Side-chain replacements in a minibinder against a Nosocomiicoccus DUF1934 protein

Target, a DUF1934 domain-containing protein from Nosocomiicoccus: MYRLKQTIKQKSGRENFSQTVKVEKILKGNRTFLKYDEMLNGETVPVILSIEDDVVRIMRSGPVTMKFQFVKGKLTDTVYETVAGRHRFKVYTTEVKTAEDEVFISYKLFENDEILGHYKYHLKKEA

Starting minibinder, 87 residues: SKEVDEEIEKQIEILREEFREKYSDVDPKDLEKLIDEVLKEAKEAVYIVIEANGGKLNSRIKSFLYVLSHKLMRKAVEEYRAEKAGQ

The site lay mostly on the target's strands. It combined hydrophobic and aromatic residues (Leu40, Met66, Tyr80, Phe89, Leu109, Leu116) with polar and charged ones (Gln10, Glu38, Arg60, Glu111). The binder's third helix made most of the contacts, while the first reached target Lys11 and Glu114 and the second lay against target Pro63 and Thr82. All structures and binding effects described here were predicted computationally, and none is an experimental result. Each mutant was built on and compared with the best design so far, called the reference.

1. Tyr66Arg, in the third helix, was predicted to be deleterious. The tyrosine had rested against target Gln10, Ser12 and Leu116. No reliable pose emerged for the mutant, so it is only an inference that a flexible, charged chain suited this partly hydrophobic spot less well than the ring.

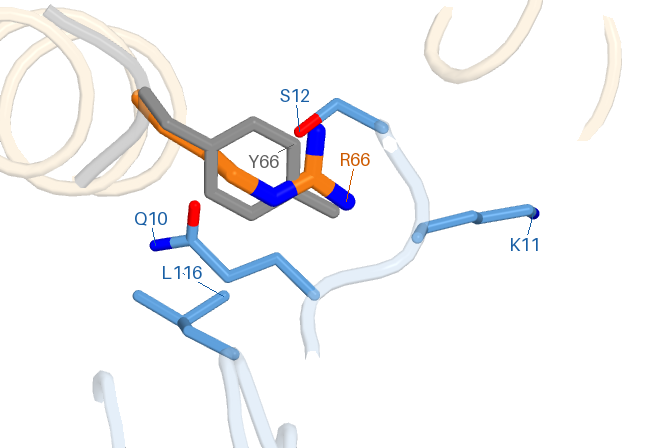
Tyr66Arg near target Gln10, Ser12 and Leu116, with the old side chain in gray, the new one in orange and target residues in blue. In every panel, a dashed line is a polar contact in that particular model; some don't hold up in repeat predictions, and the text doesn't count them.

2. Tyr66Lys gave a far poorer predicted binder. It removed the same ring from target Gln10, Ser12 and Leu116, and again the new side chain could not be placed with confidence. A positive charge near target Lys11 may have been unwelcome, but there were no dependable contacts to confirm that.

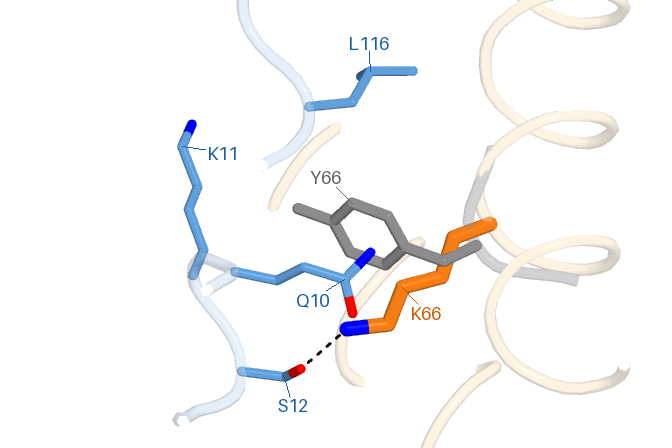
Tyr66Lys beside target Gln10, Lys11, Ser12 and Leu116.

3. Ala45Met, in the second helix, was predicted to be neutral. Alanine had only grazed target Ala84, whereas the longer methionine packed against it. That small addition of nonpolar contact apparently counted for little, and the starting design remained the reference.

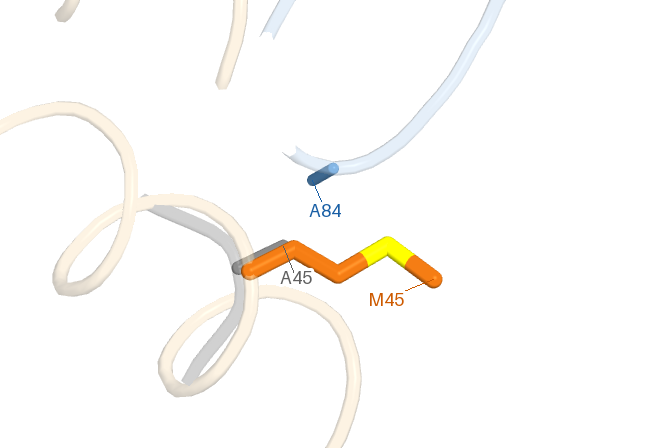
Ala45Met next to target Ala84.

4. Ile48Ala with Tyr66Arg ranked about level with the reference. Binder position 48, in the second helix, hardly reached target Val83 with either residue. Arg66 kept contact with target Gln10 but not Ser12 or Leu116. Elsewhere, hydrogen bonds to target Gln10 and Arg88 disappeared, and a backbone bond to target Asn41 formed. The contacts did not explain why arginine was tolerated in this pair but not alone.

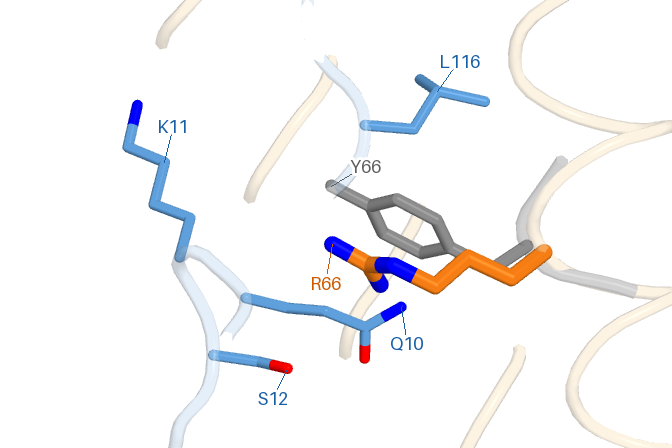
Tyr66Arg in the double mutant, with target Gln10, Lys11, Ser12 and Leu116.

5. Asn53Asp with Val67Ala left the modelled interaction about as strong as before. In the second helix, Asp53 still touched target Pro63 but brought a negative charge near target Glu43. In the third, Val67 had met target Tyr80, Phe89, Leu109 and Leu116, of which alanine retained only Phe89. New hydrogen bonds to target Asn41 and Tyr80 may have offset these apparent costs.

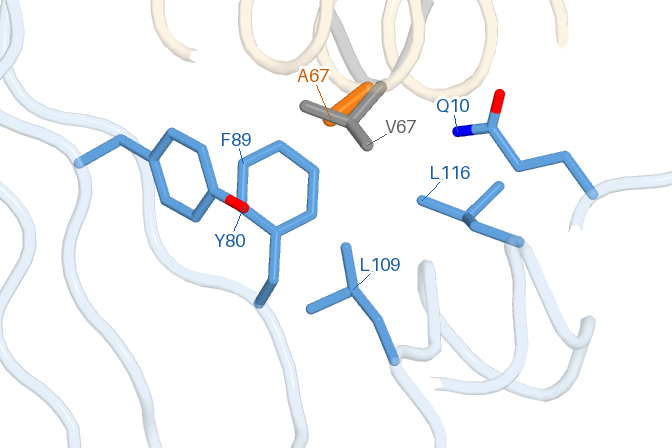
Val67Ala facing target Tyr80, Phe89, Leu109 and Leu116.

6. Val67Met made no real difference to the ranking. Methionine contacted target Tyr80, Phe89, Leu109 and Leu116, just as valine had. This hydrophobic patch seemed to have room for a longer side chain without offering it any new partner.

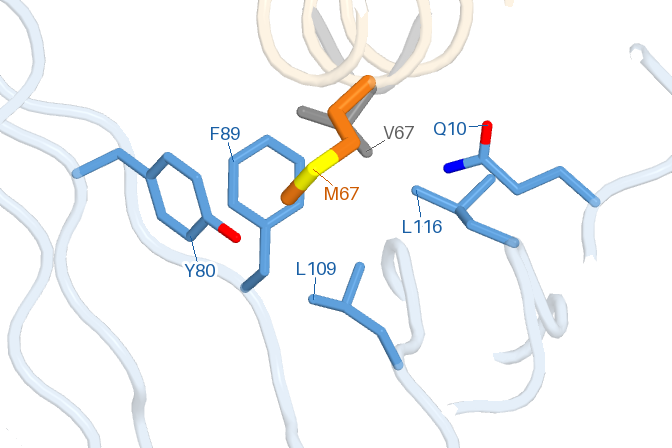
Val67Met among target Tyr80, Phe89, Leu109 and Leu116.

7. Ile14Asn and His70Asn together were predicted to be neutral. In the first helix, Ile14 had touched target Ser12, while asparagine found no consistent partner. In the third, Asn70 stayed against target Leu116 as histidine had. Binder Tyr66 also lost target Ser12 but gained a hydrogen bond to the Leu116 backbone, suggesting that the Ser12 contacts were replaceable.

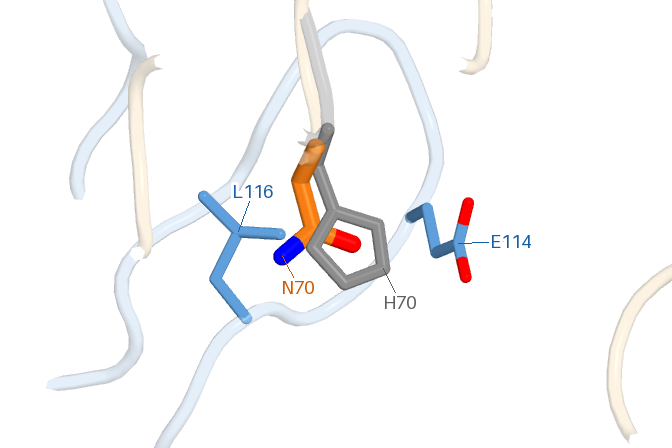
His70Asn beside target Glu114 and Leu116.

8. With Val49His, the modelled interaction got weaker. This second-helix valine had sat against target Pro63 and Thr82, and the mutant gave no trustworthy pose. A plausible reading is that the larger, more polar imidazole fitted poorly in a space suited to a compact aliphatic group.

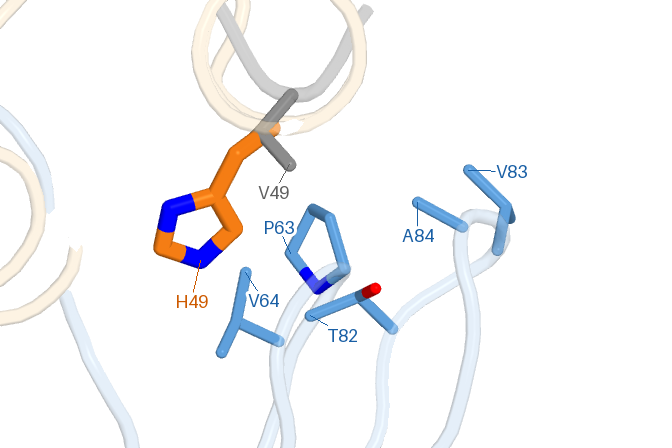
Val49His with target Pro63, Val64, Thr82, Val83 and Ala84.

9. Ser63Ala with Val67Leu, both in the third helix, ranked much the same as the reference. Alanine gave up the serine's hydrogen bond to target Gln10, while leucine kept all of valine's hydrophobic partners. The serine's bond was probably worth little, although the paired replacement could have masked a cost.

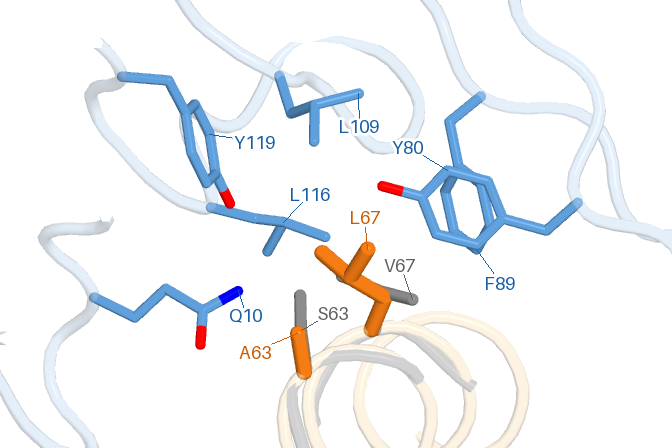
Ser63Ala and Val67Leu with target Gln10, Tyr80, Phe89, Leu109 and Leu116.

10. Ser59Arg produced a far better predicted binder and became the reference. At the start of the third helix, serine had touched target Phe17 and made a backbone hydrogen bond to target Asn41. Arginine kept the Phe17 contact, lay along target Leu40 and formed a salt bridge with target Glu38. Its shape likely explains the gain, since the long stem can cover nonpolar surface while the charged tip reaches a carboxylate. Binder Leu57 took over the bond to Asn41 and binder Ile61 met target Pro63, while a salt bridge to target Glu15 and the hydrogen bond to target Gln10 were among the losses.

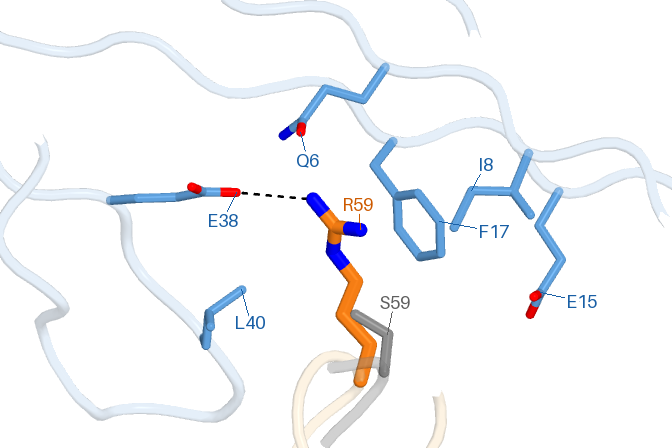
Ser59Arg near target Glu15, Phe17, Glu38 and Leu40.

11. Arg60Asp, added to Ser59Arg, was predicted to be beneficial and was carried forward. The binder's arginine had bonded to target Gln6 and Glu38, but it also sat close to the target's own Arg60. Aspartate formed a salt bridge with that target arginine, kept contact with target Leu40 and Met66, and added target Val64. Turning repulsion into attraction probably outweighed the lost bonds. The acid may also have helped balance binder Arg59, which now lay near target Arg60.

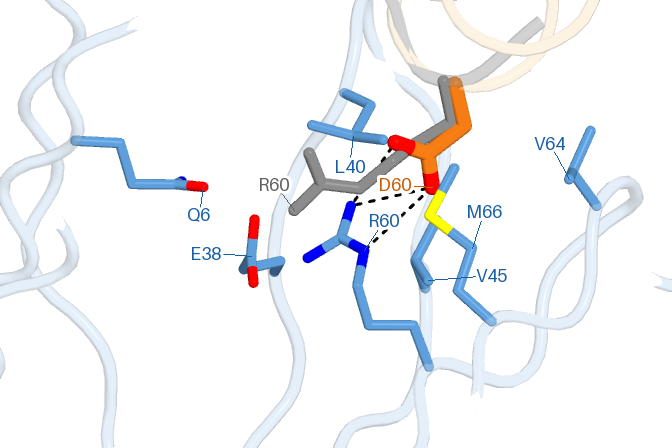
Binder Arg60Asp with target Gln6, Glu38, Leu40, Arg60, Val64 and Met66.

12. Ile48Lys with Ser63Glu ranked better, and both joined the reference. Lys48, like the isoleucine, only brushed the target. Ser63 had by now been barely in reach of target Met66 and Tyr80, whereas glutamate hydrogen-bonded to target Gln10 and Tyr119 and packed against the latter. Binder Lys71 also regained its bonds to target Glu111 and the Arg88 backbone. The contacts pointed to the longer polar reach at position 63, but neither replacement was tested alone, so the credit belongs to the pair.

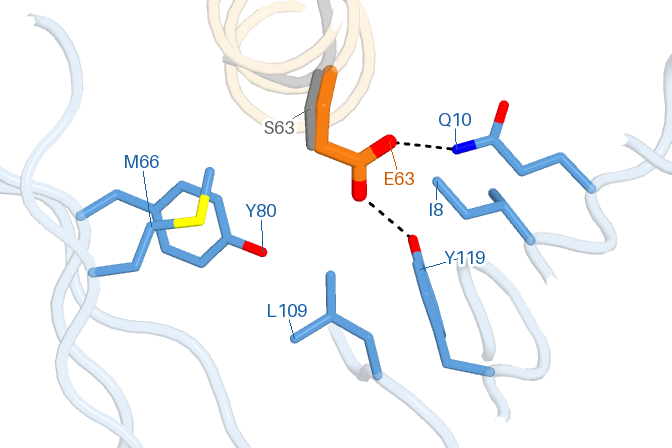
Ser63Glu with target Gln10, Met66, Tyr80 and Tyr119.

13. Phe64Trp was neither a better nor a poorer predicted binder. This third-helix phenylalanine had contacted target Val64, Thr82 and His87. Tryptophan kept Val64 and Thr82 but exchanged His87 for target Tyr80 and Ala84. The larger ring seemed to make an even trade, and phenylalanine stayed.

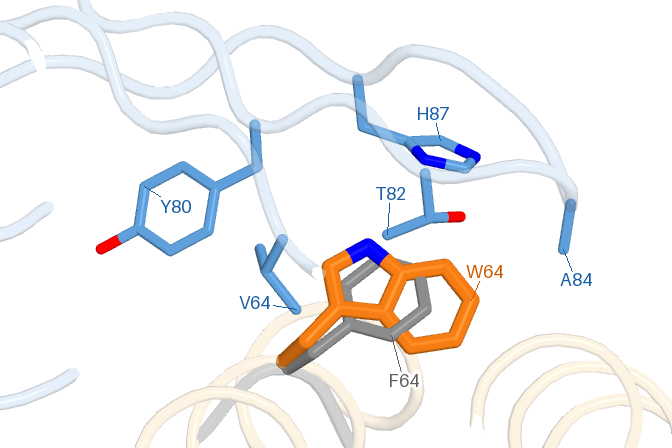
Phe64Trp among target Val64, Tyr80, Thr82, Ala84 and His87.

14. Val67Ala, this time as a single replacement, was predicted to be neutral. Alanine still touched target Tyr80 and Phe89 but lost Leu116. Binder Glu63 and Phe64 both gained contact with Tyr80, so neighbors may have made up for the smaller side chain.

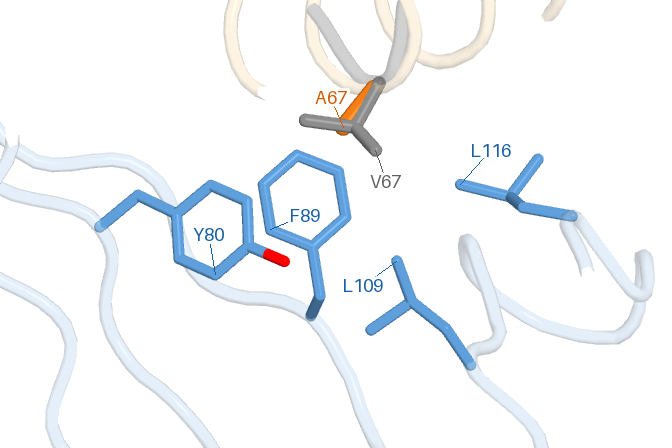
Val67Ala with target Tyr80, Phe89, Leu109 and Leu116.

15. After Glu63Gln, the modelled interaction was essentially unchanged in strength. The amide preserved the hydrogen bonds to target Gln10 and Tyr119, though it no longer packed against the tyrosine. This suggested that length and hydrogen bonding mattered more here than negative charge.

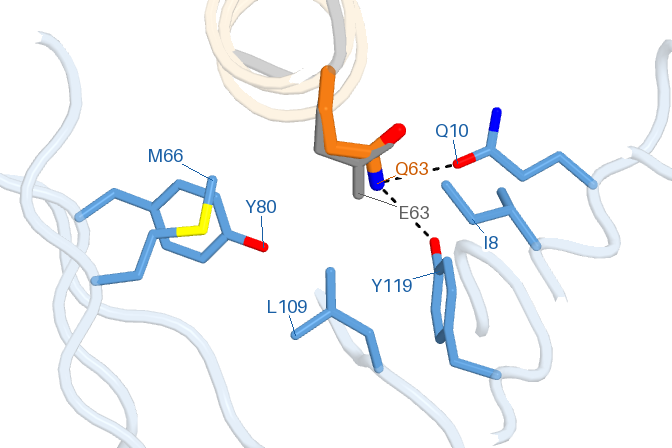
Glu63Gln near target Gln10, Tyr80 and Tyr119.

16. Glu18Gln with His70Phe ranked alongside the reference. In the first helix, glutamine lay against target Lys11 as glutamate had, with no salt bridge there to lose. Phe70 kept target Leu116 and added Glu114, and binder Tyr66 picked up contacts with Leu116. The extra packing brought no evident predicted benefit.

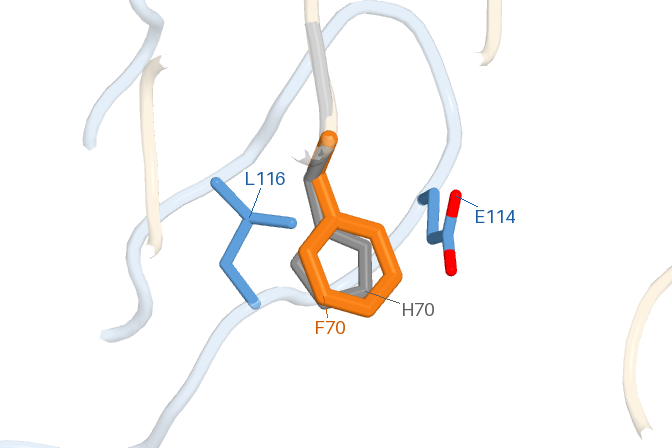
His70Phe next to target Glu114 and Leu116.

17. Arg74Asn, farther along the third helix, had a neutral predicted effect. Arginine had formed a salt bridge with target Glu111 and touched target Asn112. Asparagine lost the bridge but hydrogen-bonded to Asn112, as did binder Glu78, so one set of polar contacts may have stood in for another.

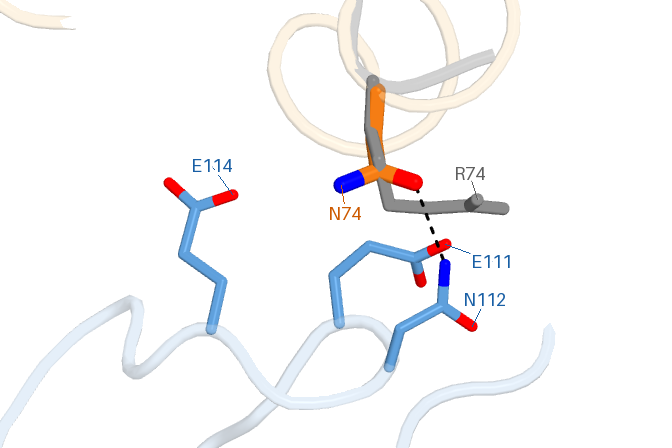
Arg74Asn with target Glu111, Asn112 and Glu114.

18. Tyr66Met gave a comparable predicted binder. In this reference the tyrosine rested only on target Gln10, and methionine reached both Gln10 and target Leu116. An aromatic ring thus appeared unnecessary, at least in this background and with an uncharged, fairly long substitute.

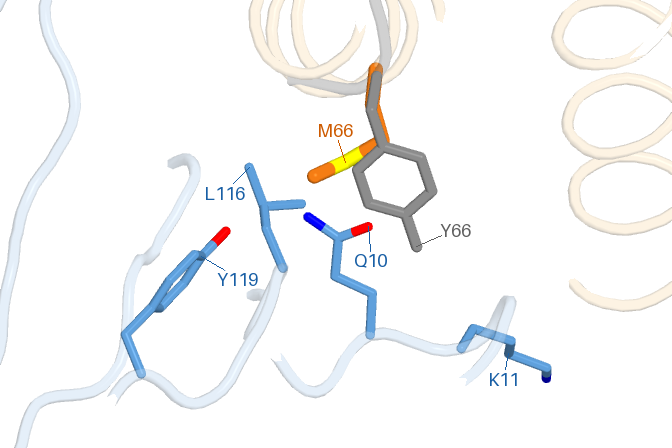
Binder Tyr66Met beside target Gln10, Lys11, Leu116 and Tyr119.

19. His70Val left the ranking about where it was. Valine maintained the contact with target Leu116, which binder Tyr66 now touched too. Histidine, asparagine, phenylalanine and valine had all reached that leucine, suggesting that the position asked little of side-chain chemistry.

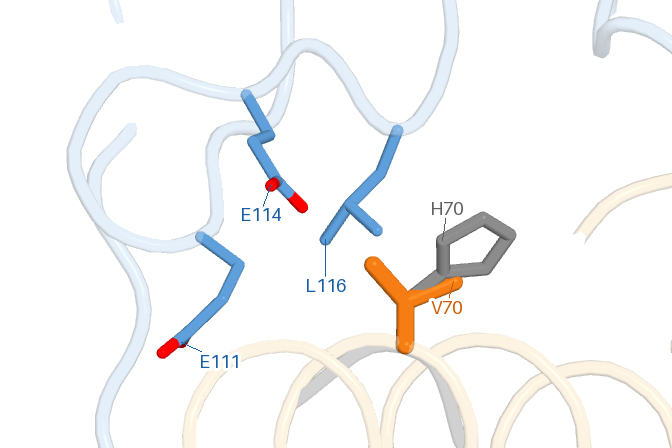
His70Val near target Glu111, Glu114 and Leu116.

The best design overall was mutant 12, carrying Ile48Lys, Ser59Arg, Arg60Asp and Ser63Glu. It ranked far better than the start, and its interface was predicted with confidence.

Final sequence: SKEVDEEIEKQIEILREEFREKYSDVDPKDLEKLIDEVLKEAKEAVYKVIEANGGKLNRDIKEFLYVLSHKLMRKAVEEYRAEKAGQ

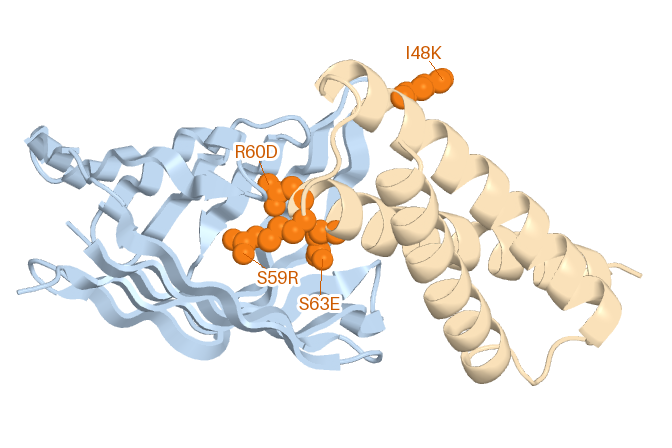
The final complex, with the target in pale blue, the binder in pale orange and side chains that differ from the start as orange spheres.

Against this target, the predictions favored a third helix whose first turn matched the local charges. The clearest preferences were arginine at binder position 59, running past target Phe17 and Leu40 to Glu38, and aspartate at 60, opposite target Arg60. At binder position 63, glutamate or glutamine could hydrogen-bond to target Gln10 and Tyr119, although the gain over serine was seen only together with Ile48Lys.

Hydrophobic contact came from binder positions 49, 64, 66 and 67. The models accepted either aromatic residue tried at 64, tyrosine or methionine at 66, and nonpolar residues from alanine to methionine at 67, with no reward for added bulk. Positions 45, 70 and 74 tolerated what was tried. The salt bridges from binder Glu21, Lys22 and Lys71 were never tested by replacement. The predictions argued against histidine in place of the compact valine at 49, against arginine at 60, and against a positive charge at 66, where lysine fared especially poorly and arginine was tolerated only alongside Ile48Ala.